Nanobody changes against a Corynebacterium L7/L12 domain protein

The target was a ribosomal protein L7/L12 C-terminal domain-containing protein from Corynebacterium, possibly just one domain of it.

Target sequence: MKFIYGFATLCFLLTAVTYYMGGRWGWGTAILILGIGTAILTYVEFKKPPRVEFTASVANSIPDDTKVEVARLKRDGDTVSATRCLREAVPGLSLPDAKDAVERFF

Starting nanobody, numbered sequentially along the chain: QVQLVESGGGLVQPGGRLRLSCAASGFDFDDANMQWYRQSPGTERELVAAINDDGKYTDYGDSVKGRFTISRDNAKTTVYLEMNSLKPEDTATYYCSALTPYGQYWGRGTQVTVSS

Computed backbone of the complex, before any changes:
Amino acid sequence: MKFIYGFATLCFLLTAVTYYMGGRWGWGTAILILGIGTAILTYVEFKKPPRVEFTASVANSIPDDTKVEVARLKRDGDTVSATRCLREAVPGLSLPDAKDAVERFF
Amino acid sequence: QVQLVESGGGLVQPGGRLRLSCAASGFDFDDANMQWYRQSPGTERELVAAINDDGKYTDYGDSVKGRFTISRDNAKTTVYLEMNSLKPEDTATYYCSALTPYGQYWGRGTQVTVSS
């Protein structure tokens, strides 16, 4: 994922420059906005924590309010949102591990 | 009103066993994930064992795995912690906890002391 966003950012920036040099400022501006968007995505990808496994220690570190929110979403049948909520609370938790944890802990 | 009442704690010699019970009331026990936590003075509370709402899945802290067993009886609205091969390091206050979609609830705790 990181290399894809970095490559896309480079491509958009280079393309925007060629459009500006050719006098197509409207298209250059549009492509520049896409380049900024992909640069933000690249920054987010580099800030992601390393992958973690869900353990009893990780479960203990989750705020009580977050645990209740995950449990509530699971009860409502919204397993997708429950899994997403857990992954946001535990950076680097894989999707399969998060789904398993929602089922076992929540 | 939610109530969790732990019992079965006490003083035991190393290598001994204890069975903790947690009687629950005031919420839908069948919809709650039950846990046991422990805390020694000067340390953070740690998860000891967890059991899901129908008892199908259990998990344990690394330090107690293979020695402790969690179980539940939904007809009696009670969760149990069977503690075997007790060590002085297991000395702590043990707390029963219920995680429900509406909140997480805690008991008052029961003291377990493992000493000669």

Every structure and effect on binding described here is a computed prediction, plausible perhaps, but never measured.

Trial 1. D31G/P101E was predicted to bind more weakly than the starting design, the first incumbent. The binder's Asp31, in CDR1, had formed a salt bridge with target Arg75, while Pro101, in CDR3, had rested against target Arg72 and Arg75. The variant could not be placed reliably on the target. Losing either the charge pair or proline's rigidity could have been responsible.

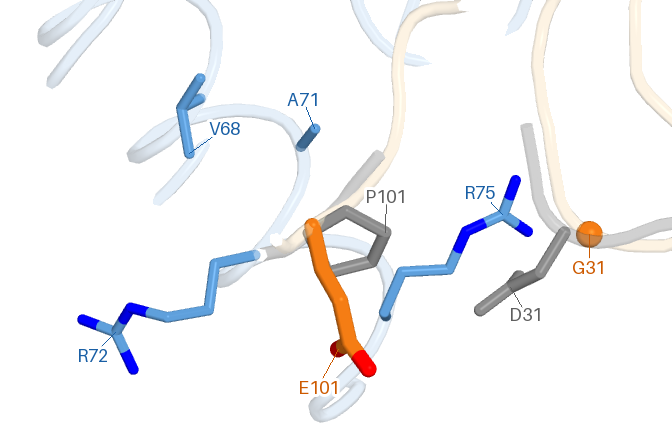
D31G/P101E near target Val68, Ala71, Arg72 and Arg75, with old side chains in gray, new ones in orange and target residues in blue. Each close-up shows one of several predicted models, with close polar atoms joined by dashes; the description keeps to bonds found in a majority of the models.

Trial 2. T100D also weakened predicted binding. Thr100, in CDR3, had only grazed target Val68 and Ala71, yet with aspartate there no dependable binding arrangement emerged. Such light contacts do not explain the loss, though a charge may be unwelcome near these nonpolar residues.

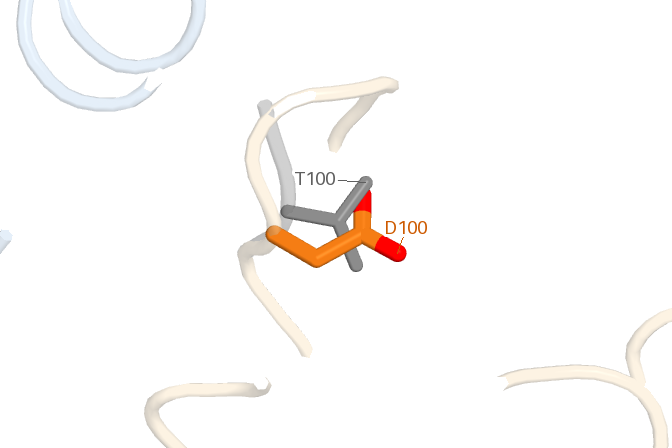
T100D, with no target residue close enough to be drawn.

Trial 3. With A50I/L99Y, the nanobody was predicted to bind more weakly. Ala50, in CDR2, had brushed target Phe105, and Leu99, in CDR3, had nestled against target Lys67, Val68 and Phe106. The new complex was too uncertain to read. Both replacements added bulk, but neither could be blamed individually.

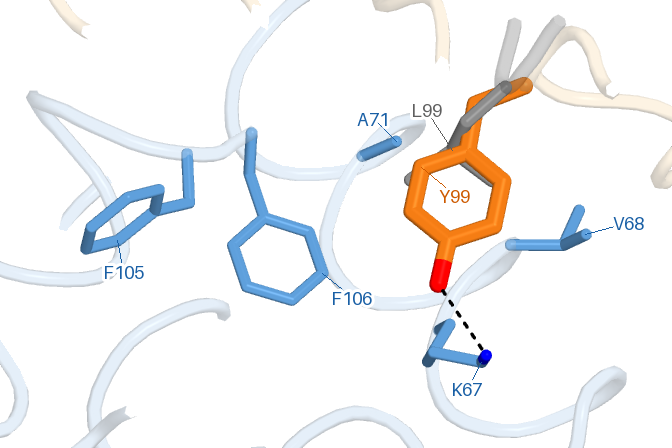
L99Y beside target Lys67, Val68, Ala71, Phe105 and Phe106.

Trial 4. L99V on its own lowered the predicted affinity. Leucine's contacts with target Lys67, Val68 and Phe106 gave way to an unresolved binding mode. Valine is also hydrophobic, but it is shorter and branches next to the backbone, so this site probably required reach and shape as well as a nonpolar surface.

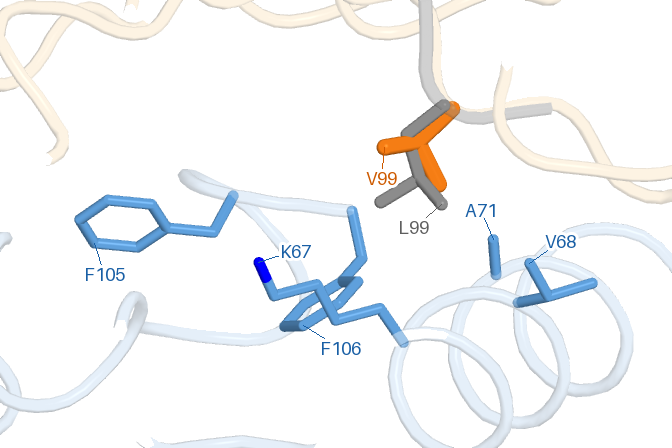
L99V beside target Lys67, Val68, Ala71, Phe105 and Phe106.

Trial 5. Y57E/Y102D was predicted to bind more weakly than the incumbent. Tyr57, in CDR2, had hydrogen-bonded to target Glu103 and lain against it and Arg104. Tyr102, in CDR3, had leaned on target Arg75 and hydrogen-bonded to it. No trustworthy placement remained. Glu57 might have been repelled by target Glu103, but removing both rings together obscured the cause.

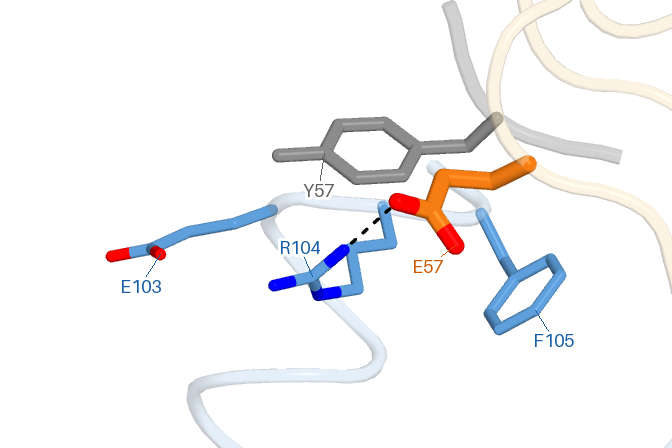
Y57E near target Glu103, Arg104 and Phe105.

Trial 6. For Y57R, the prediction was again weaker binding. Arginine might in principle have paired with target Glu103, but tyrosine's hydrogen bond and packing were replaced by no well-defined interface. With both charges faring poorly here, the flat ring against target Arg104 seemed likely to be what mattered.

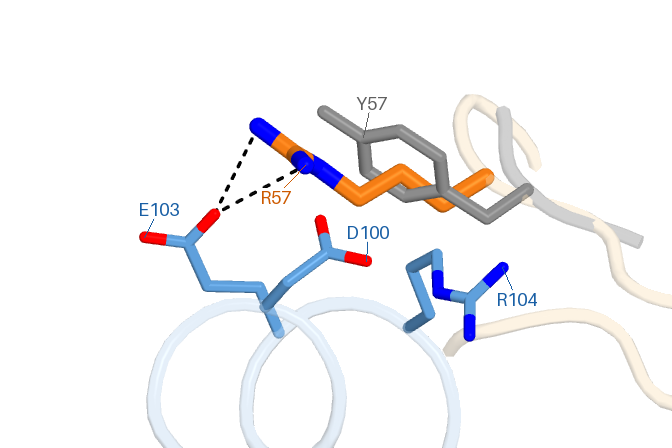
Y57R near target Asp100, Glu103 and Arg104.

Trial 7. Y57W/Y102F left predicted binding about the same, so the incumbent stayed. Trp57 gave up the hydrogen bond to target Glu103 but lay against Arg104 and Phe105. Phe102 lost tyrosine's hold on target Arg75 and merely skimmed Val68, and the binder's Asn33, in CDR1, stopped packing against target Phe106. Neither tyrosine hydroxyl appeared essential.

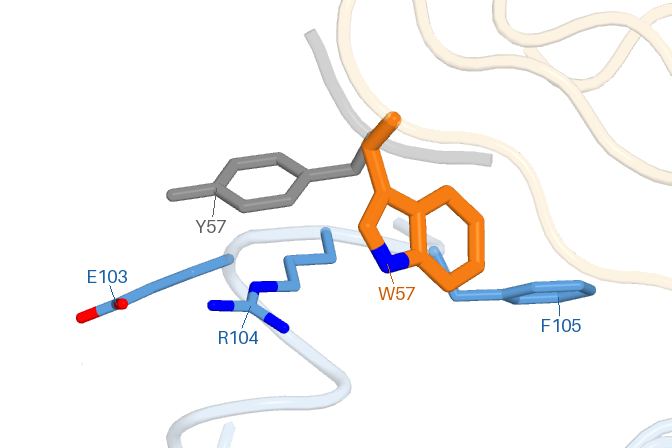
Y57W beside target Glu103, Arg104 and Phe105.

Trial 8. L99I/P101Y was predicted to bind more weakly. Leu99 and Pro101 had together covered the target's helical surface from Lys67 to Arg75, and their replacements yielded no convincing complex. Isoleucine shares valine's branching near the backbone, which may suit position 99 poorly, although the loss of proline could equally have unsettled the loop.

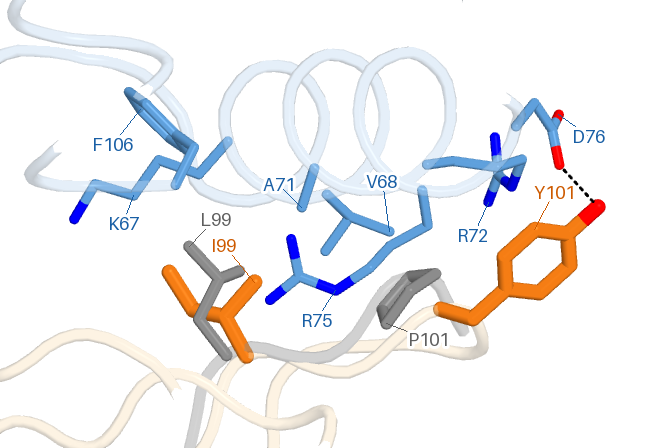
L99I/P101Y along target Lys67, Val68, Ala71, Arg72, Arg75 and Phe106.

Trial 9. L99F/Q104M made little difference to predicted binding and was not kept. Phe99 retained contact with target Lys67 and Phe106, trading Val68 for Ala71. In CDR3, Met104 settled against target Asp64, which glutamine had only brushed. The binder's framework Leu47 gained a backbone hydrogen bond to target Asn60 and Tyr57 reached target Phe105, but Asn33 lost its hold on Phe106 and Tyr57 its hydrogen bond to Glu103. Position 99 could apparently accommodate a nonpolar ring, at least alongside Met104.

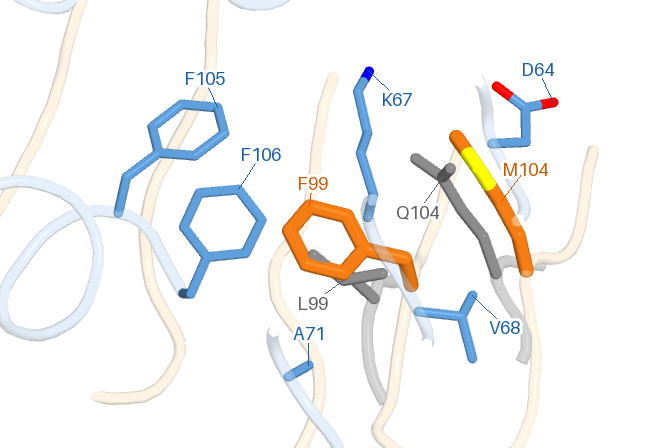
L99F/Q104M near target Asp64, Lys67, Val68, Ala71 and Phe106.

Trial 10. Y57F/D59A was predicted to bind about as tightly as the incumbent, which remained in place. Phe57 still lay against target Glu103 and Arg104 without the hydrogen bond, and Ala59, in CDR2, met target Phe105 as aspartate had. The binder's Asn33 added a hydrogen bond to the backbone of target Arg104. This supported the importance of the ring at 57 and suggested that the charge at 59 was dispensable.

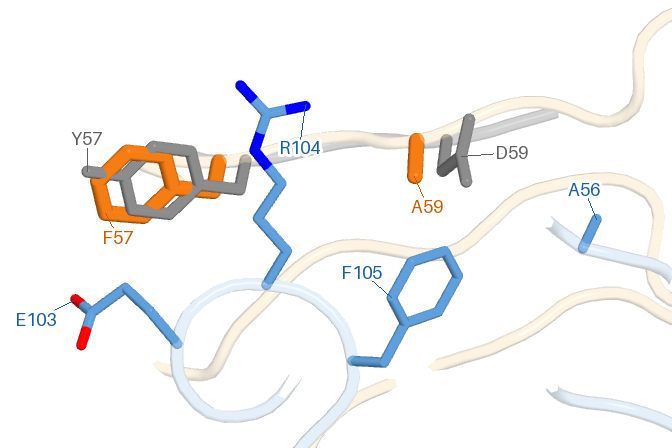
Y57F/D59A near target Ala56, Glu103, Arg104 and Phe105.

Trial 11. G103S was predicted to bind more tightly and became the incumbent. Like glycine, serine at this CDR3 position made only glancing contact with target Val68, but the binder's neighbouring Gln104 now rested on target Asp64. Serine allows fewer backbone conformations than glycine, so the benefit may have come from steadying the loop.

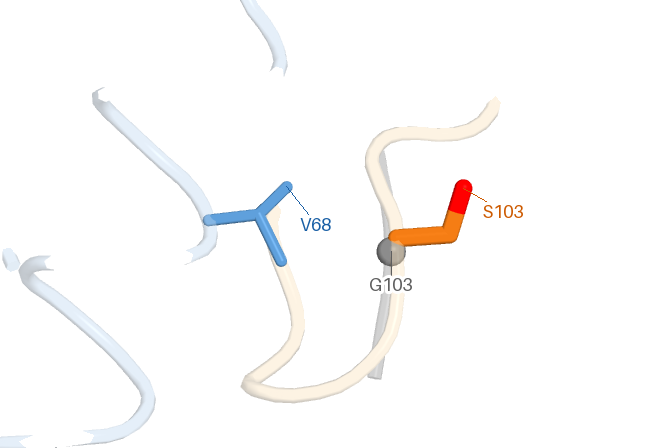
G103S near target Val68.

Trial 12. D59I/Y102D produced a large gain in predicted affinity and was carried forward. In the Ser103 incumbent, Asp59 had no consistent target contact, and Tyr102 only skimmed target Val68 and Arg75. Ile59 now fitted against target Phe54, Thr55, Ala56 and Phe105, a largely hydrophobic patch, while Asp102 formed a salt bridge with Arg75. The binder's Tyr57 also reached Phe105, and Pro101 reached Ala71, although Asn33 and Leu47 gave up some contact with the target's terminal phenylalanines. Both changes made chemical sense, and their shares could not be separated. The loss in trial 5, which also contained Y102D, now seemed more likely to reflect Y57E.

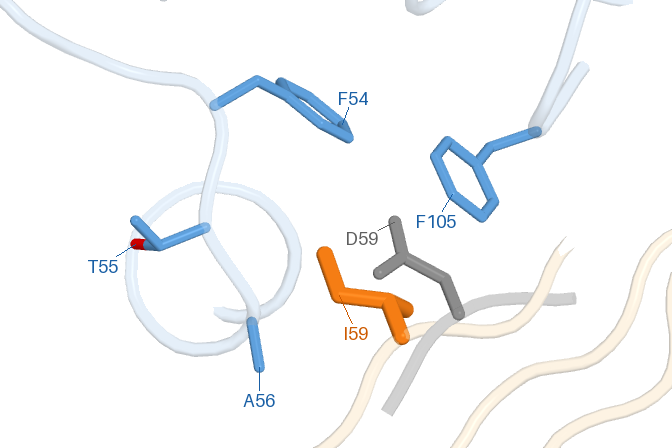
D59I beside target Phe54, Thr55, Ala56 and Phe105.

Trial 13. N33L/S103G was predicted to bind more weakly than the new incumbent. Leu33 lay against target Phe105 but could not reproduce asparagine's hydrogen bond to the Phe106 backbone. Gly103, like serine, hardly met target Val68. The binder's Ala50 gained contact with Phe105 and Asn52 a hydrogen bond to the Arg104 backbone, while Ile59 lost Thr55. Since this pair undid the earlier gain at 103, the loss could not be assigned to Leu33 alone.

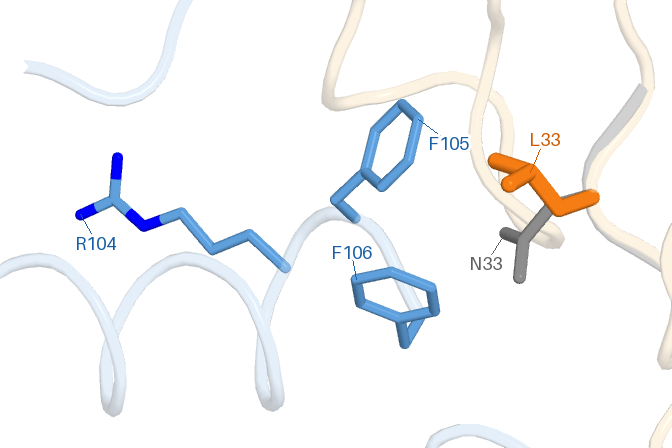
N33L near target Arg104, Phe105 and Phe106.

Trial 14. Weaker binding was predicted for N52W. Asn52, in CDR2, had scarcely reached target Arg104, whereas tryptophan pressed against Arg104 and Phe106. However, the binder's Asn33 switched its hydrogen bond from the backbone of target Phe106 to that of Phe105, and Tyr57 lost contact with Phe105. The large, rigid ring may have made its contacts at its neighbours' expense.

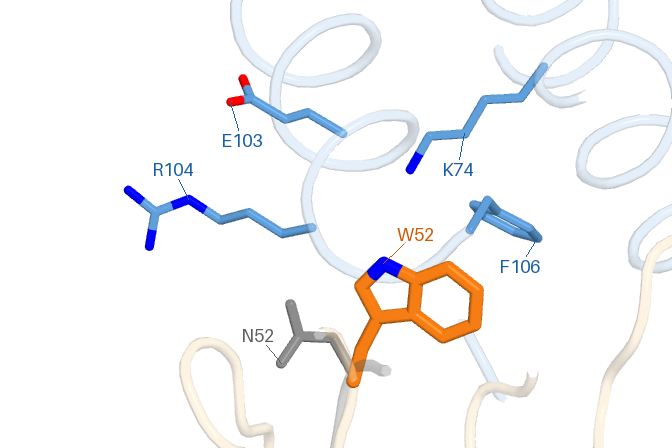
N52W near target Lys74, Glu103, Arg104 and Phe106.

Trial 15. With D102R/Q104F, predicted binding was essentially unchanged, and the incumbent stood. Arg102 lost the salt bridge to target Arg75 and only brushed Val68, while Phe104 rested on target Asp64 as glutamine had. The binder's Asp31 took up a salt bridge with Arg75, perhaps compensating for the charge reversal. Its Asn33 also gained a hydrogen bond to the Phe105 backbone, and Leu99 reached target Ala71.

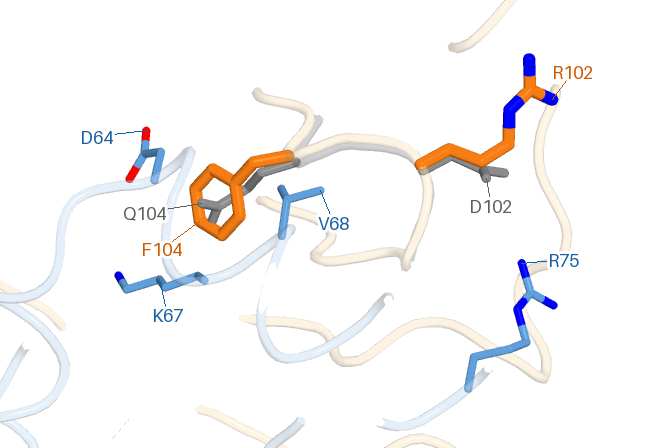
D102R/Q104F near target Asp64, Lys67, Val68 and Arg75.

Trial 16. T100I/P101R was predicted to bind far more weakly. Thr100 had lightly touched target Val68 and Ala71, and Pro101 had sat against Ala71, Arg72 and Arg75. The variant had no credible position on the target. Arg101 would have removed proline's constraint and brought positive charge toward the target's arginines, a plausible cause, though Ile100 may have contributed.

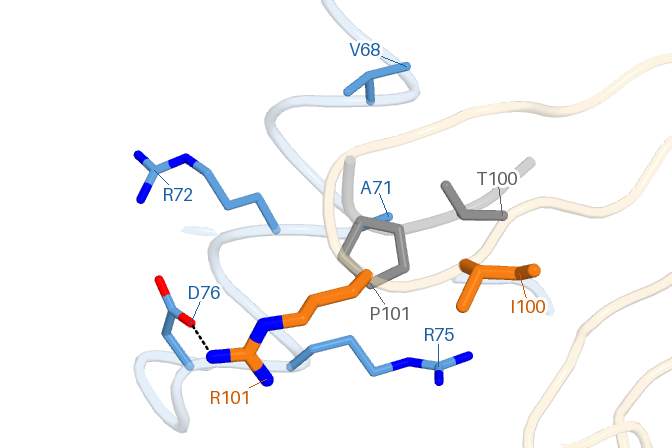
T100I/P101R near target Val68, Ala71, Arg72 and Arg75.

Trial 17. N52R/Q104M was predicted to bind more tightly and replaced the incumbent. Where asparagine had made little contact, Arg52 lay along target Arg104 and hydrogen-bonded to the Glu103 backbone, despite approaching the like-charged Lys74. Met104 kept glutamine's contact with target Asp64 and extended to Lys67. The binder's framework Trp106 gained a hydrogen bond to Asp64 and Asn33 one to the Phe105 backbone, while Tyr57 lost contact with Phe105. Arginine's flexibility may have suited position 52 better than tryptophan's rigid bulk, but neither change was tested alone.

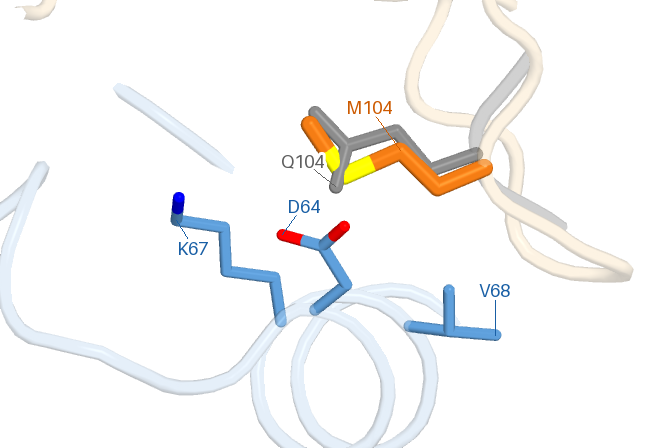
Q104M beside target Asp64, Lys67 and Val68.

The best design overall carried N52R/D59I/Y102D/G103S/Q104M. It was predicted to bind far more tightly than the starting nanobody, with a confidently modelled interface.

Final sequence: QVQLVESGGGLVQPGGRLRLSCAASGFDFDDANMQWYRQSPGTERELVAAIRDDGKYTIYGDSVKGRFTISRDNAKTTVYLEMNSLKPEDTATYYCSALTPDSMYWGRGTQVTVSS

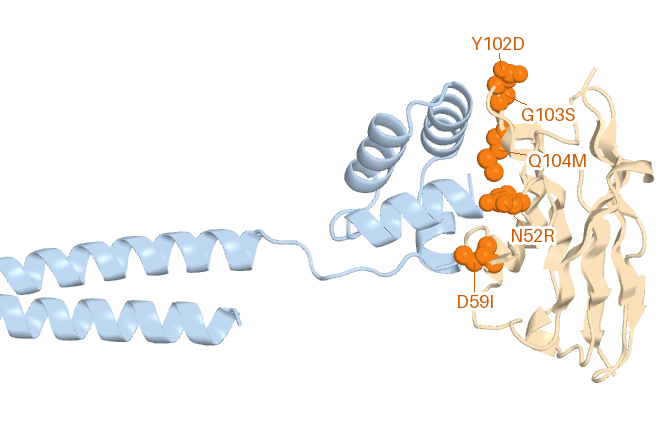
The final complex, with the target in pale blue, the binder in pale orange and the side chains that differ from the start as orange spheres.

Along the target helix from Asp64 to Arg75, the predictions favored a closely fitting CDR3. They supported leucine at binder position 99, with phenylalanine tolerated in one pairing, and keeping Pro101, although proline was only ever replaced alongside another change. Serine was preferred to glycine at 103. The best design placed Met104 against target Asp64 and Lys67, and offered Arg75 an acidic partner in Asp102, a role that binder Asp31 could also fill.

Around the target's C-terminus and the nearby Phe54 to Ala56, the predictions favored an aromatic ring at binder position 57 and, as parts of paired changes, hydrophobic isoleucine at 59 and long, flexible arginine at 52. They also supported keeping Asn33 to hydrogen-bond with the backbone of target Phe105 and Phe106. The binder's framework Tyr37, Arg45, Leu47 and Trp106, which were never varied, completed the interface with contacts to target Lys67, Asn60, Ala56, Phe105 and Asp64.

The clearest things to avoid in the binder, by these predictions, were valine at 99, aspartate at 100, arginine at 57 and tryptophan at 52. Paired changes also cast doubt on glutamate at 57, isoleucine or tyrosine at 99, and charged or bulky replacements for Pro101.